# Mutating a minibinder against a TNase-like protein

Our target is a TNase-like domain-containing protein from the Patescibacteria group.

Target sequence: MTKSKYSQLPKLPKNFLTAGLTLFTLIIGFFGGSFYNQQKQSSLTTSGTVTRIIDADNIELDNKQSVRLYAVSCQEKGEKLSQETIDYLTQIALTQKVTLDYQPIYTKDSYGRTLAYVFINGQHLNEQLIRQGFCEVAIYKKRAKLKYQDQLLEAQDQAKSDKLGKWK

Starting binder: DLNEKFDVIVDGEIIAVSGRQLEEASTENLVPLLFKLDDYLNRPGEKDKEVEKLFAVVEAILLERYAQQ

Predicted starting complex, target first:
């Protein structure tokens, strides 16, 4: 019975038998650059000044680090709110000093970009994008609860009630 | 459970690991595994429950390590 699950698979080259071992080896070897960057940045960035708005959910700090706003799902370039969101970020965040807070373990994306909750003068920027109706709360299936989940969902409910942005 | 075994296929790759191997694996090896499983689980459609359980174990290990820093 158990053998039939694997005996029905097409024959693969000998590299397939090492796929499980290669997965561990590839994780070690393939993530050499990622591990290097992770160990090089053993302490997380805690603050910086916004020097550029990259797109609706992505900013650049004065240390040249790209910061993706965690827990938001914003419209892509070419969708009707994308430029309005960028204009809003430009107005409230460009040149401002920010502080960063983190969701445990989810501090970098798969490309090594910083994922953060961003604060300007104590105001939660990720929440503000949601409250204006520019972005939705991003809930990832099966992940641990977001650090600010209730706050972000309430902001989304208020944006819907006030018919702001995408909720018009 | 250290003796629990996972034997799943994700994106055509076989992932065969035990709870002991996961507990002993470095954070640097577990993080890419976490994201691979997460990507699969966030697609539309019905998902393999064994993959869901593997994700939960990997995430729990990483959260525990994060809390101890």
């Amino acid at each position: 019975m158990t053998k039939s699950k694997y005996s029905q698979l097409p024959k693969l080259p000998k590299n397939f038998l090492t796929a499980g071992l290669t997965l561990f080896t590839l994780i070690i070897g393939f993530f050499g650059g990622s591990f290097y960057n992770q160990q090089k940045q053993s302490s997380l960035t805690t603050s910086g000044t916004v020097t550029r708005i990259i797109d609706a959910d992505n900013i650049e700090l004065d240390n040249k680090q790209s910061v993706r706003l965690y827990a938001v799902s914003c419209q892509e370039k070419g969708e009707k709110l994308s430029q309005e969101t960028i204009d809003y970020l430009t107005q409230i965040a460009l040149t401002q000093k920010v502080t960063l807070d983190y969701q445990p373990i989810y501090t970098k994306d798969s490309y090594g970009r910083t994922l953060a909750y961003v604060f300007i003068n104590g105001q939660h920027l990720n929440e503000q994008l949601i409250r204006q109706g520019f972005c939705e709360v991003a809930i990832y299936k099966k992940r641990a609860k977001l650090k600010y989940q209730d706050q972000l969902l309430e902001a989304q409910d208020q944006a819907k009630s006030d018919k702001l942005g995408k909720w018009k | 459970d250290l003796n629990e075994k996972f034997d799943v296929i994700v994106d055509g790759e076989i992932i065969a690991v035990s709870g002991r191997q996961l507990e002993e694996a470095s954070t640097e090896n577990l993080v890419p595994l976490l994201f691979k499983l997460d990507d699969y689980l966030n697609r539309p459609g019905e998902k393999d429950k064994e993959v869901e359980k593997l994700f939960a174990v990997v995430e729990a290990i990483l959260l525990e390590r994060y809390a101890q820093q």

Nothing here is measured in a lab: the structures are computed, and so is the effect of every mutation.

## A60S

A60S is predicted to leave binding essentially unchanged. Position 60 is in the binder's third helix, and neither alanine nor serine keeps steady contact with the target. The pose does shift, letting binder D48 form a salt bridge with target K5 and binder Y66 rest against target T107, but with no net benefit. The starting design remains our reference, the design each variant is built on and compared with.

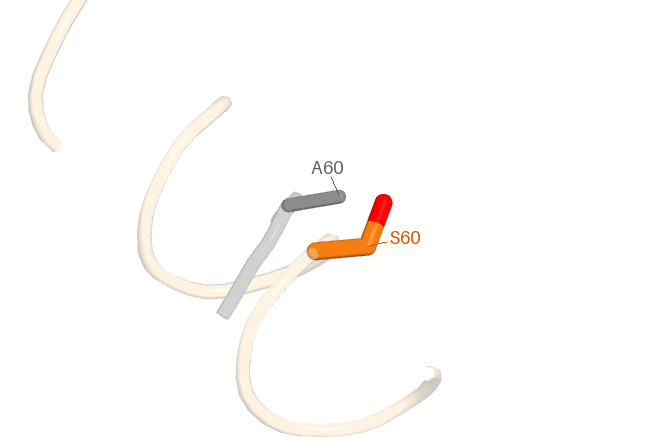
A60S, with the old side chain in gray and the new one in orange; target residues would be blue, but none is close enough to draw. Dashes in these pictures mark polar contacts in a single prediction; the description keeps to bonds found in a majority of the models.

## D38E and F55Y

With D38E and F55Y together, we get a large loss in predicted affinity. In the reference, D38 in helix 2 forms a salt bridge with target R143, while F55 in helix 3 lies against target K142 and R143. The variant cannot be placed on the target with any confidence. A longer acid or an added hydroxyl might crowd this shared patch, but we cannot separate the two effects. We keep neither.

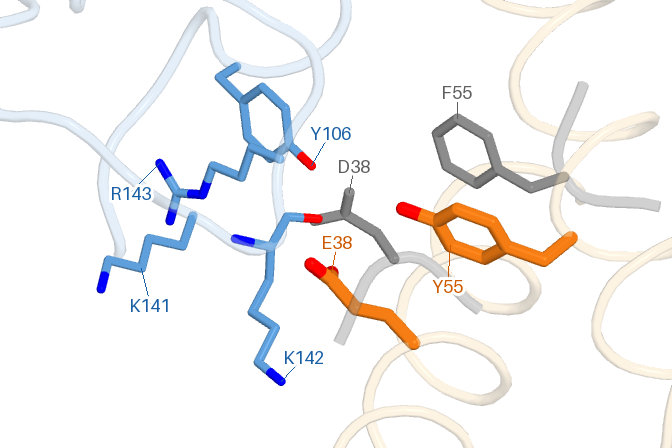
D38E and F55Y, with target Y106, K141, K142 and R143.

## P32V

Relative to the reference, P32V is expected to bind worse. This proline in helix 2 sits against target F31, and with valine there is no reliable model of the complex. Both are nonpolar, so the ring's shape, or its hold on the backbone, may be what matters. Proline stays.

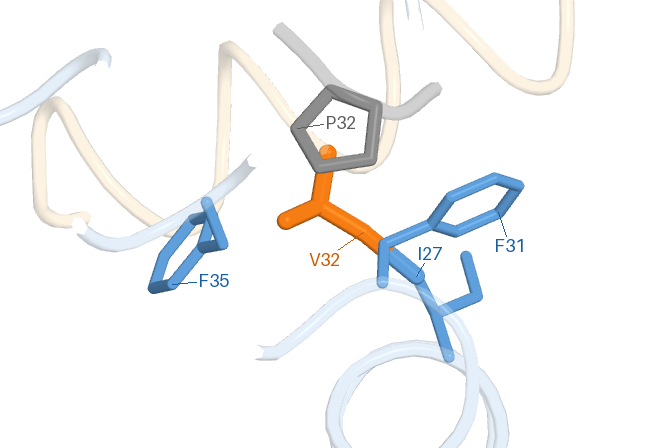
P32V, with target I27, F31 and F35.

## D38S and E59D

The binder with D38S and E59D is a much weaker predicted hit than the reference. Serine removes the charge that pairs with target R143. And look at what E59 does from helix 3: it nestles against target Y106, R143 and A144, hydrogen bonding to Y106 and to the backbone of A144. With both changed, the pose becomes uncertain. Either mutation could be responsible, and we drop both.

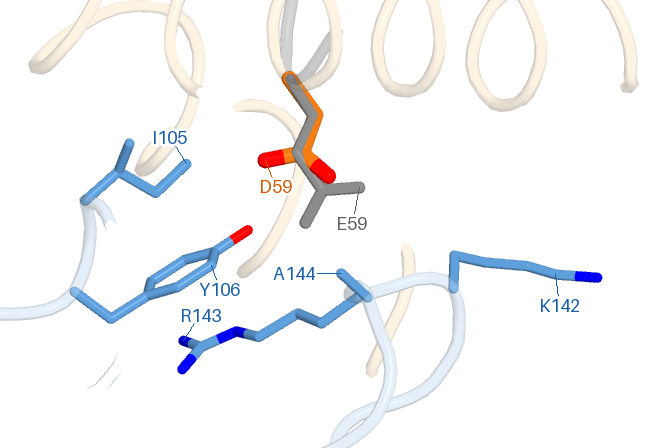
E59D, with the variant laid onto the earlier design's pose, beside target I105, Y106, K142, R143 and A144.

## L34F

L34F sharply weakens predicted binding. From helix 2, the leucine leans on target Y106. You might expect a phenylalanine to suit a tyrosine neighbor, yet no dependable pose emerges. Perhaps the larger, rigid ring does not fit the space that leucine fills. We keep L34.

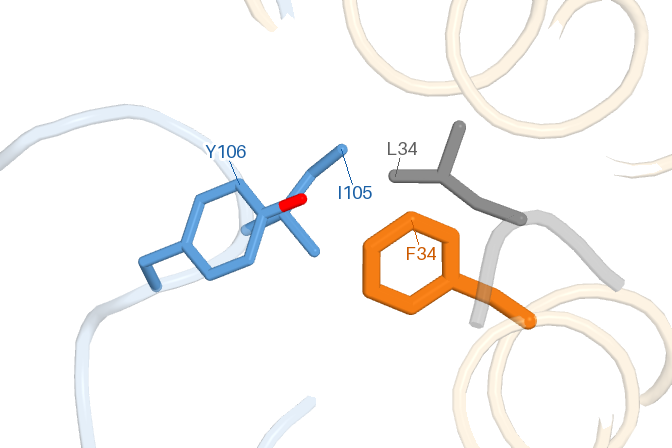
L34F, with target I105 and Y106.

## E59D

Now take E59D alone: a large loss in computed affinity, and again no trustworthy pose. So this mutation is enough to do the damage, and the earlier pair tells us little about D38S. Aspartate keeps the charge but is one methylene shorter. The likely lesson is that the carboxylate needs glutamate's reach to hydrogen bond with target Y106 and the A144 backbone. E59 stays.

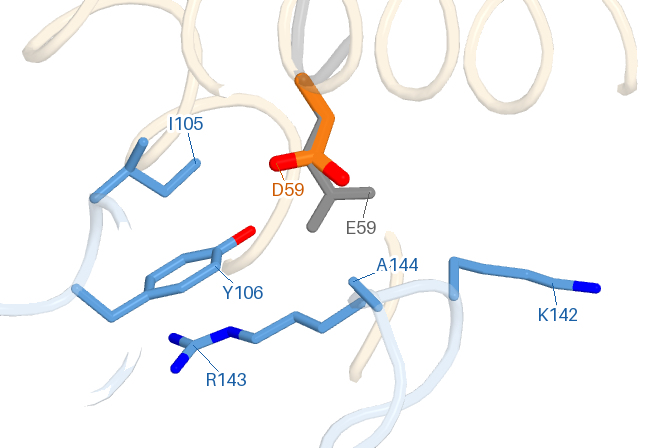
E59D, with the variant laid onto the earlier design's pose, among target I105, Y106, K142, R143 and A144.

## E52P

Compared with the reference, E52P is predicted to bind far worse. E52, in helix 3, lies along target K142 and forms a salt bridge with it. Proline has no charge to offer, and no backbone NH to support the helix. Either could explain why the complex no longer settles into a clear arrangement. We discard it.

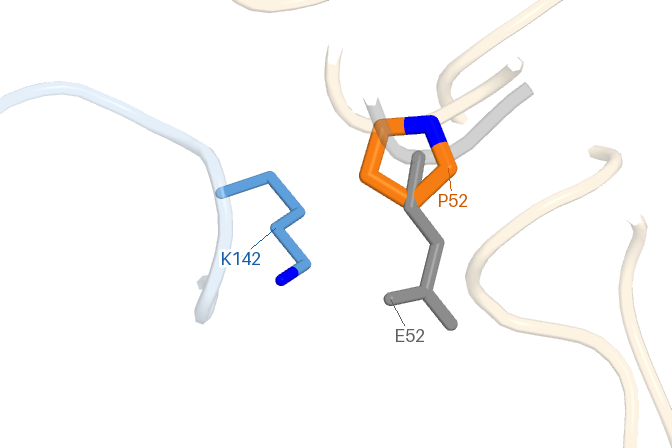
E52P, with target K142.

## E28Y and F55D

Carrying E28Y and F55D, the binder is a weaker predicted hit than the reference, and its placement is uncertain. E28, in helix 2, originally touches target F35, and binder F55 covers target K142 and R143. An aspartate sounds attractive beside those positive charges, but it gives up the ring that can pack along their side chains. That may be the cost, though the bulky tyrosine could also contribute. Neither goes forward.

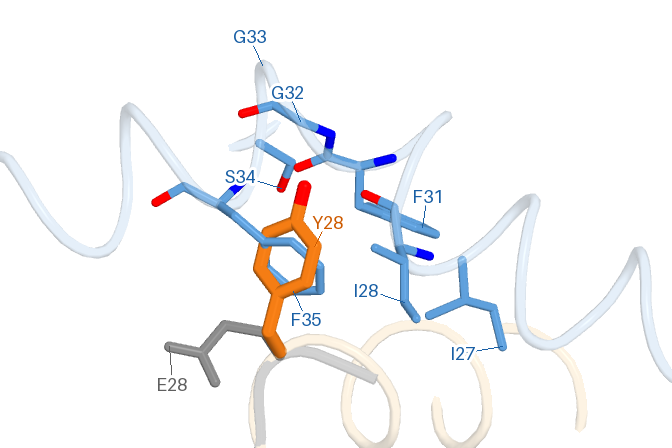
E28Y, with the variant laid onto the earlier design's pose, near target I27, I28, F31, G32, G33, S34 and F35.

## N42Q

N42Q greatly strengthens predicted binding. The asparagine, at the end of helix 2, already hydrogen bonds to the backbone of target K141. Glutamine keeps that bond and also packs against target Y140 and K141. The pose shifts, and the backbone of binder R43 gains a hydrogen bond to K141, although binder K47 now sits near that same positive charge. The extra methylene plausibly lets the amide hold on while the side chain fits more snugly against this loop. This variant becomes the reference.

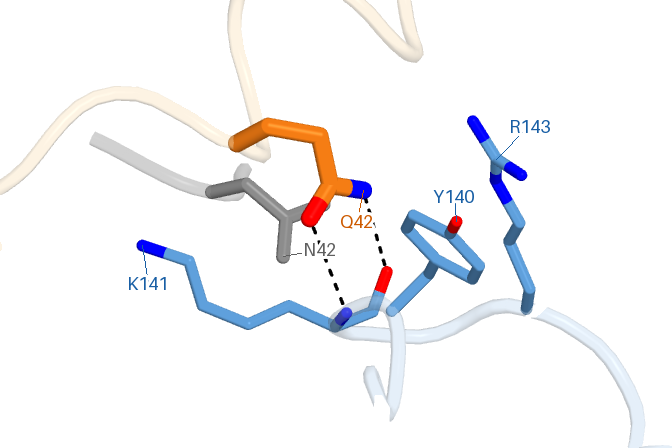
N42Q, with target Y140, K141 and R143.

## E28P

For E28P, we see no real change in predicted affinity. In the new reference, binder E28 rests on target Y36, and proline does the same. The contact apparently needs no charge, and a spot early in helix 2 may accommodate proline fairly easily. The reference stands.

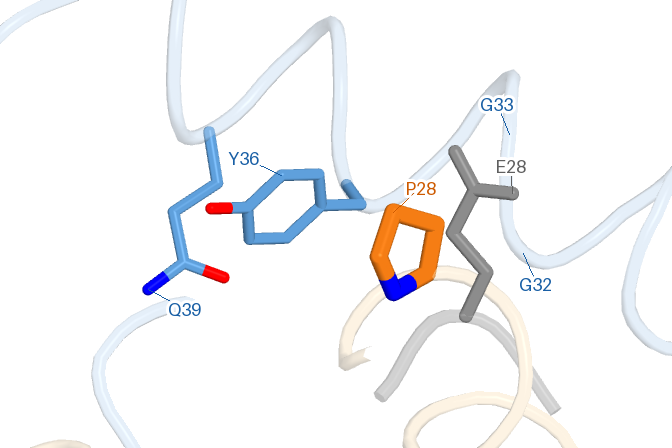
E28P, with target G32, G33, Y36 and Q39.

## E28Q

Against the reference, E28Q is expected to bind about the same. Glutamine gives up the contact with target Y36 and only grazes target F35. Since neither that nor the lost charge seems to matter, position 28 probably contributes little in this pose. We stay with glutamate.

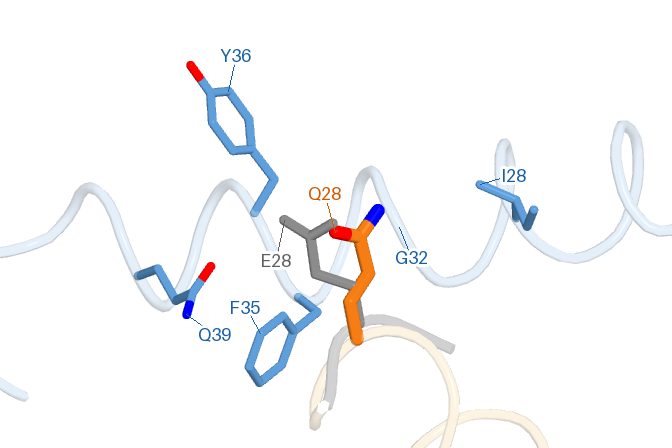
E28Q, with target I28, G32, F35, Y36 and Q39.

## N29K

The binder with N29K is a comparable predicted hit to the reference. In helix 2, the asparagine just brushes target I28, whereas the longer lysine settles against it. Meanwhile, binder V31 loses its contact with target F35. The two changes may offset each other, or both may be minor. We leave the mutation behind.

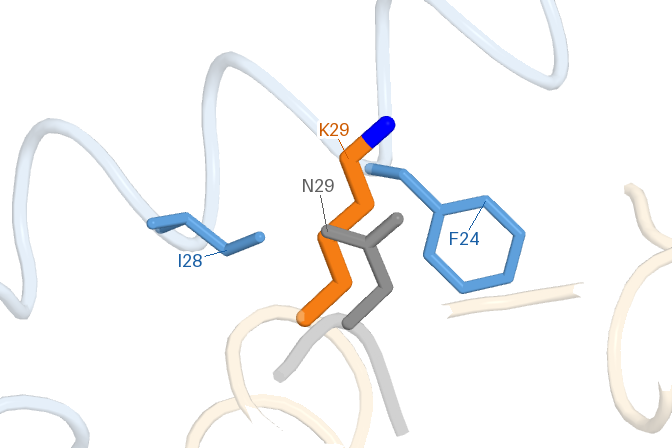
N29K, with target F24 and I28.

## E13M

E13M leaves computed binding about where it is. On the binder's second strand, the glutamate makes only glancing contact with target I27. Methionine, flexible and nonpolar, reaches target P10, K11, L12 and F30. That looks like a richer interface, so the contacts do not explain the flat result. We keep E13.

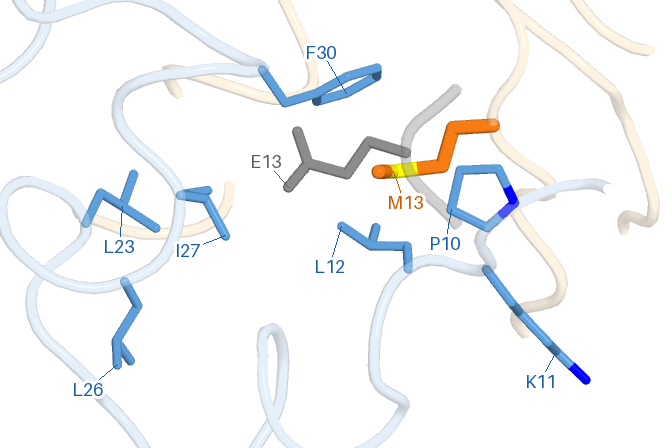
E13M, with target P10, K11, L12, L23, L26, I27 and F30.

## Q42M

Q42M brings a large loss in predicted affinity. Methionine is about as long as glutamine but has no amide. The hydrogen bond to the target's K141 backbone disappears, as does the packing on Y140 and K141, leaving a faint touch on target R143. Binder R43 loses its backbone bond to K141, and binder V31 and F35 both come away from target F35. Taken with the asparagine comparison, this suggests that position 42 needs length and a polar tip together. Glutamine stays.

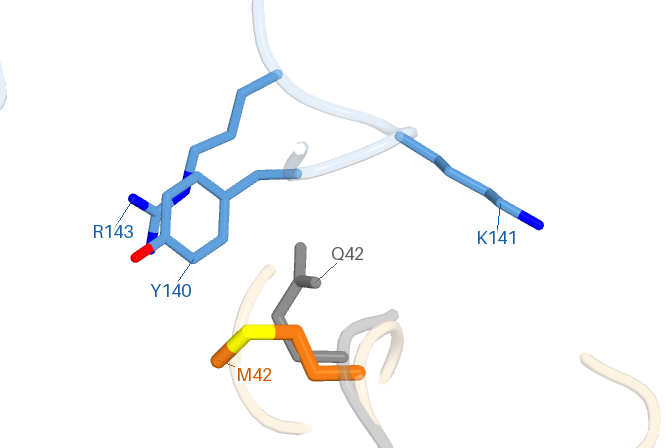
Q42M, with target Y140, K141 and R143.

## V31Y and E52D

Relative to the reference, V31Y with E52D is predicted to bind better. In helix 2, the valine contacts target F35, but the tyrosine packs against target I105, joining binder L62, L63 and Y66 there. At position 52, aspartate preserves both the packing and the salt bridge with target K142. The pose shifts, and the binder's F35 leaves the target's F35. Extra cover for I105 is a tempting explanation, but neither mutation is tested alone, so the credit belongs to the pair. Both enter the new reference.

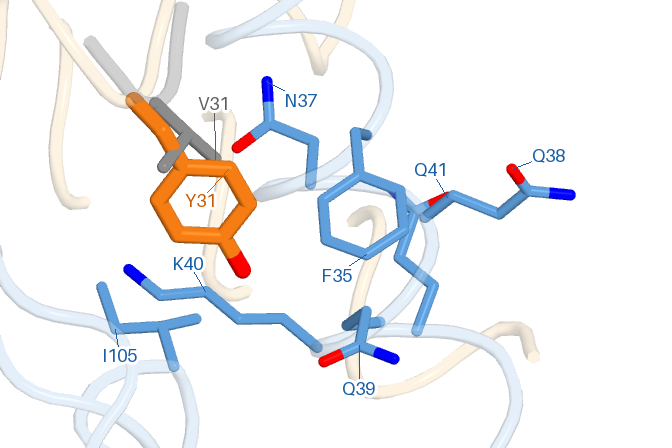
V31Y, with target F35, N37, Q38, Q39, K40, Q41 and I105.

## E28P and N29D

With E28P and N29D, the binder is a predicted hit on a par with the reference. Here, binder E28 and N29 only skim target N37 and F24, respectively. Proline then rests on target Y36 and aspartate on target I28, and a shift in pose brings the two F35 residues back together. Once more, rearranging contacts at this end of helix 2 makes little difference, and we keep neither mutation.

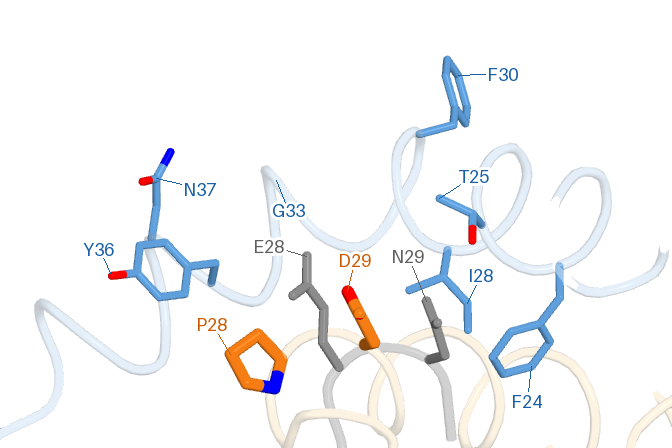
E28P and N29D, with target F24, T25, I28, F30, G33, Y36 and N37.

## The resulting design

The best design overall carries V31Y, N42Q and E52D. Its interface is modelled with confidence, and it is predicted to bind far better than the starting binder.

Final binder: DLNEKFDVIVDGEIIAVSGRQLEEASTENLYPLLFKLDDYLQRPGEKDKEVDKLFAVVEAILLERYAQQ

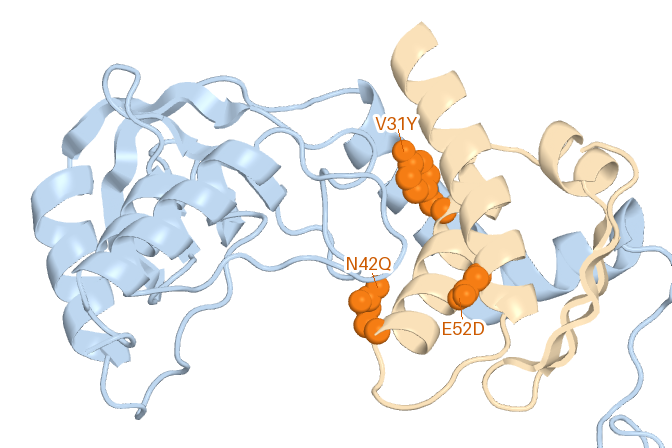
The whole final complex, with the target in pale blue, the binder in pale orange and the side chains that differ from the start as orange spheres.

## What this target wants

The predictions favor a binder that holds two target loops. On the loop from Y140 to A144, they favor glutamine at binder position 42, with the reach and the amide to engage the K141 backbone. They also favor an acid at 52 facing target K142, where either glutamate or aspartate forms the salt bridge. Binder D38 pairs with target R143, and L41 and F55 supply nonpolar packing. D38 and F55 look worth keeping, although they are only ever mutated in pairs.

Binder E59 links that loop to the one containing target P104, I105 and Y106, and it appears to need its full length. This second loop is covered by nonpolar and aromatic side chains: binder L34 on Y106, Y31 and L62 on I105, and L63 and Y66 on P104 and I105.

Farther out, binder P32 and L33 meet target I28 and F24, while binder D7, I9 and I14 meet the target's N-terminal segment. Of these, only P32 is tested, and proline is preferred to valine. The changes at binder positions 13, 29 and 60, like proline or glutamine at 28, bring no predicted gain, even when they add contacts.

Finally, the predictions argue against shortening E59, enlarging L34 to phenylalanine, putting proline at 52, or trading the amide at 42 for a nonpolar side chain.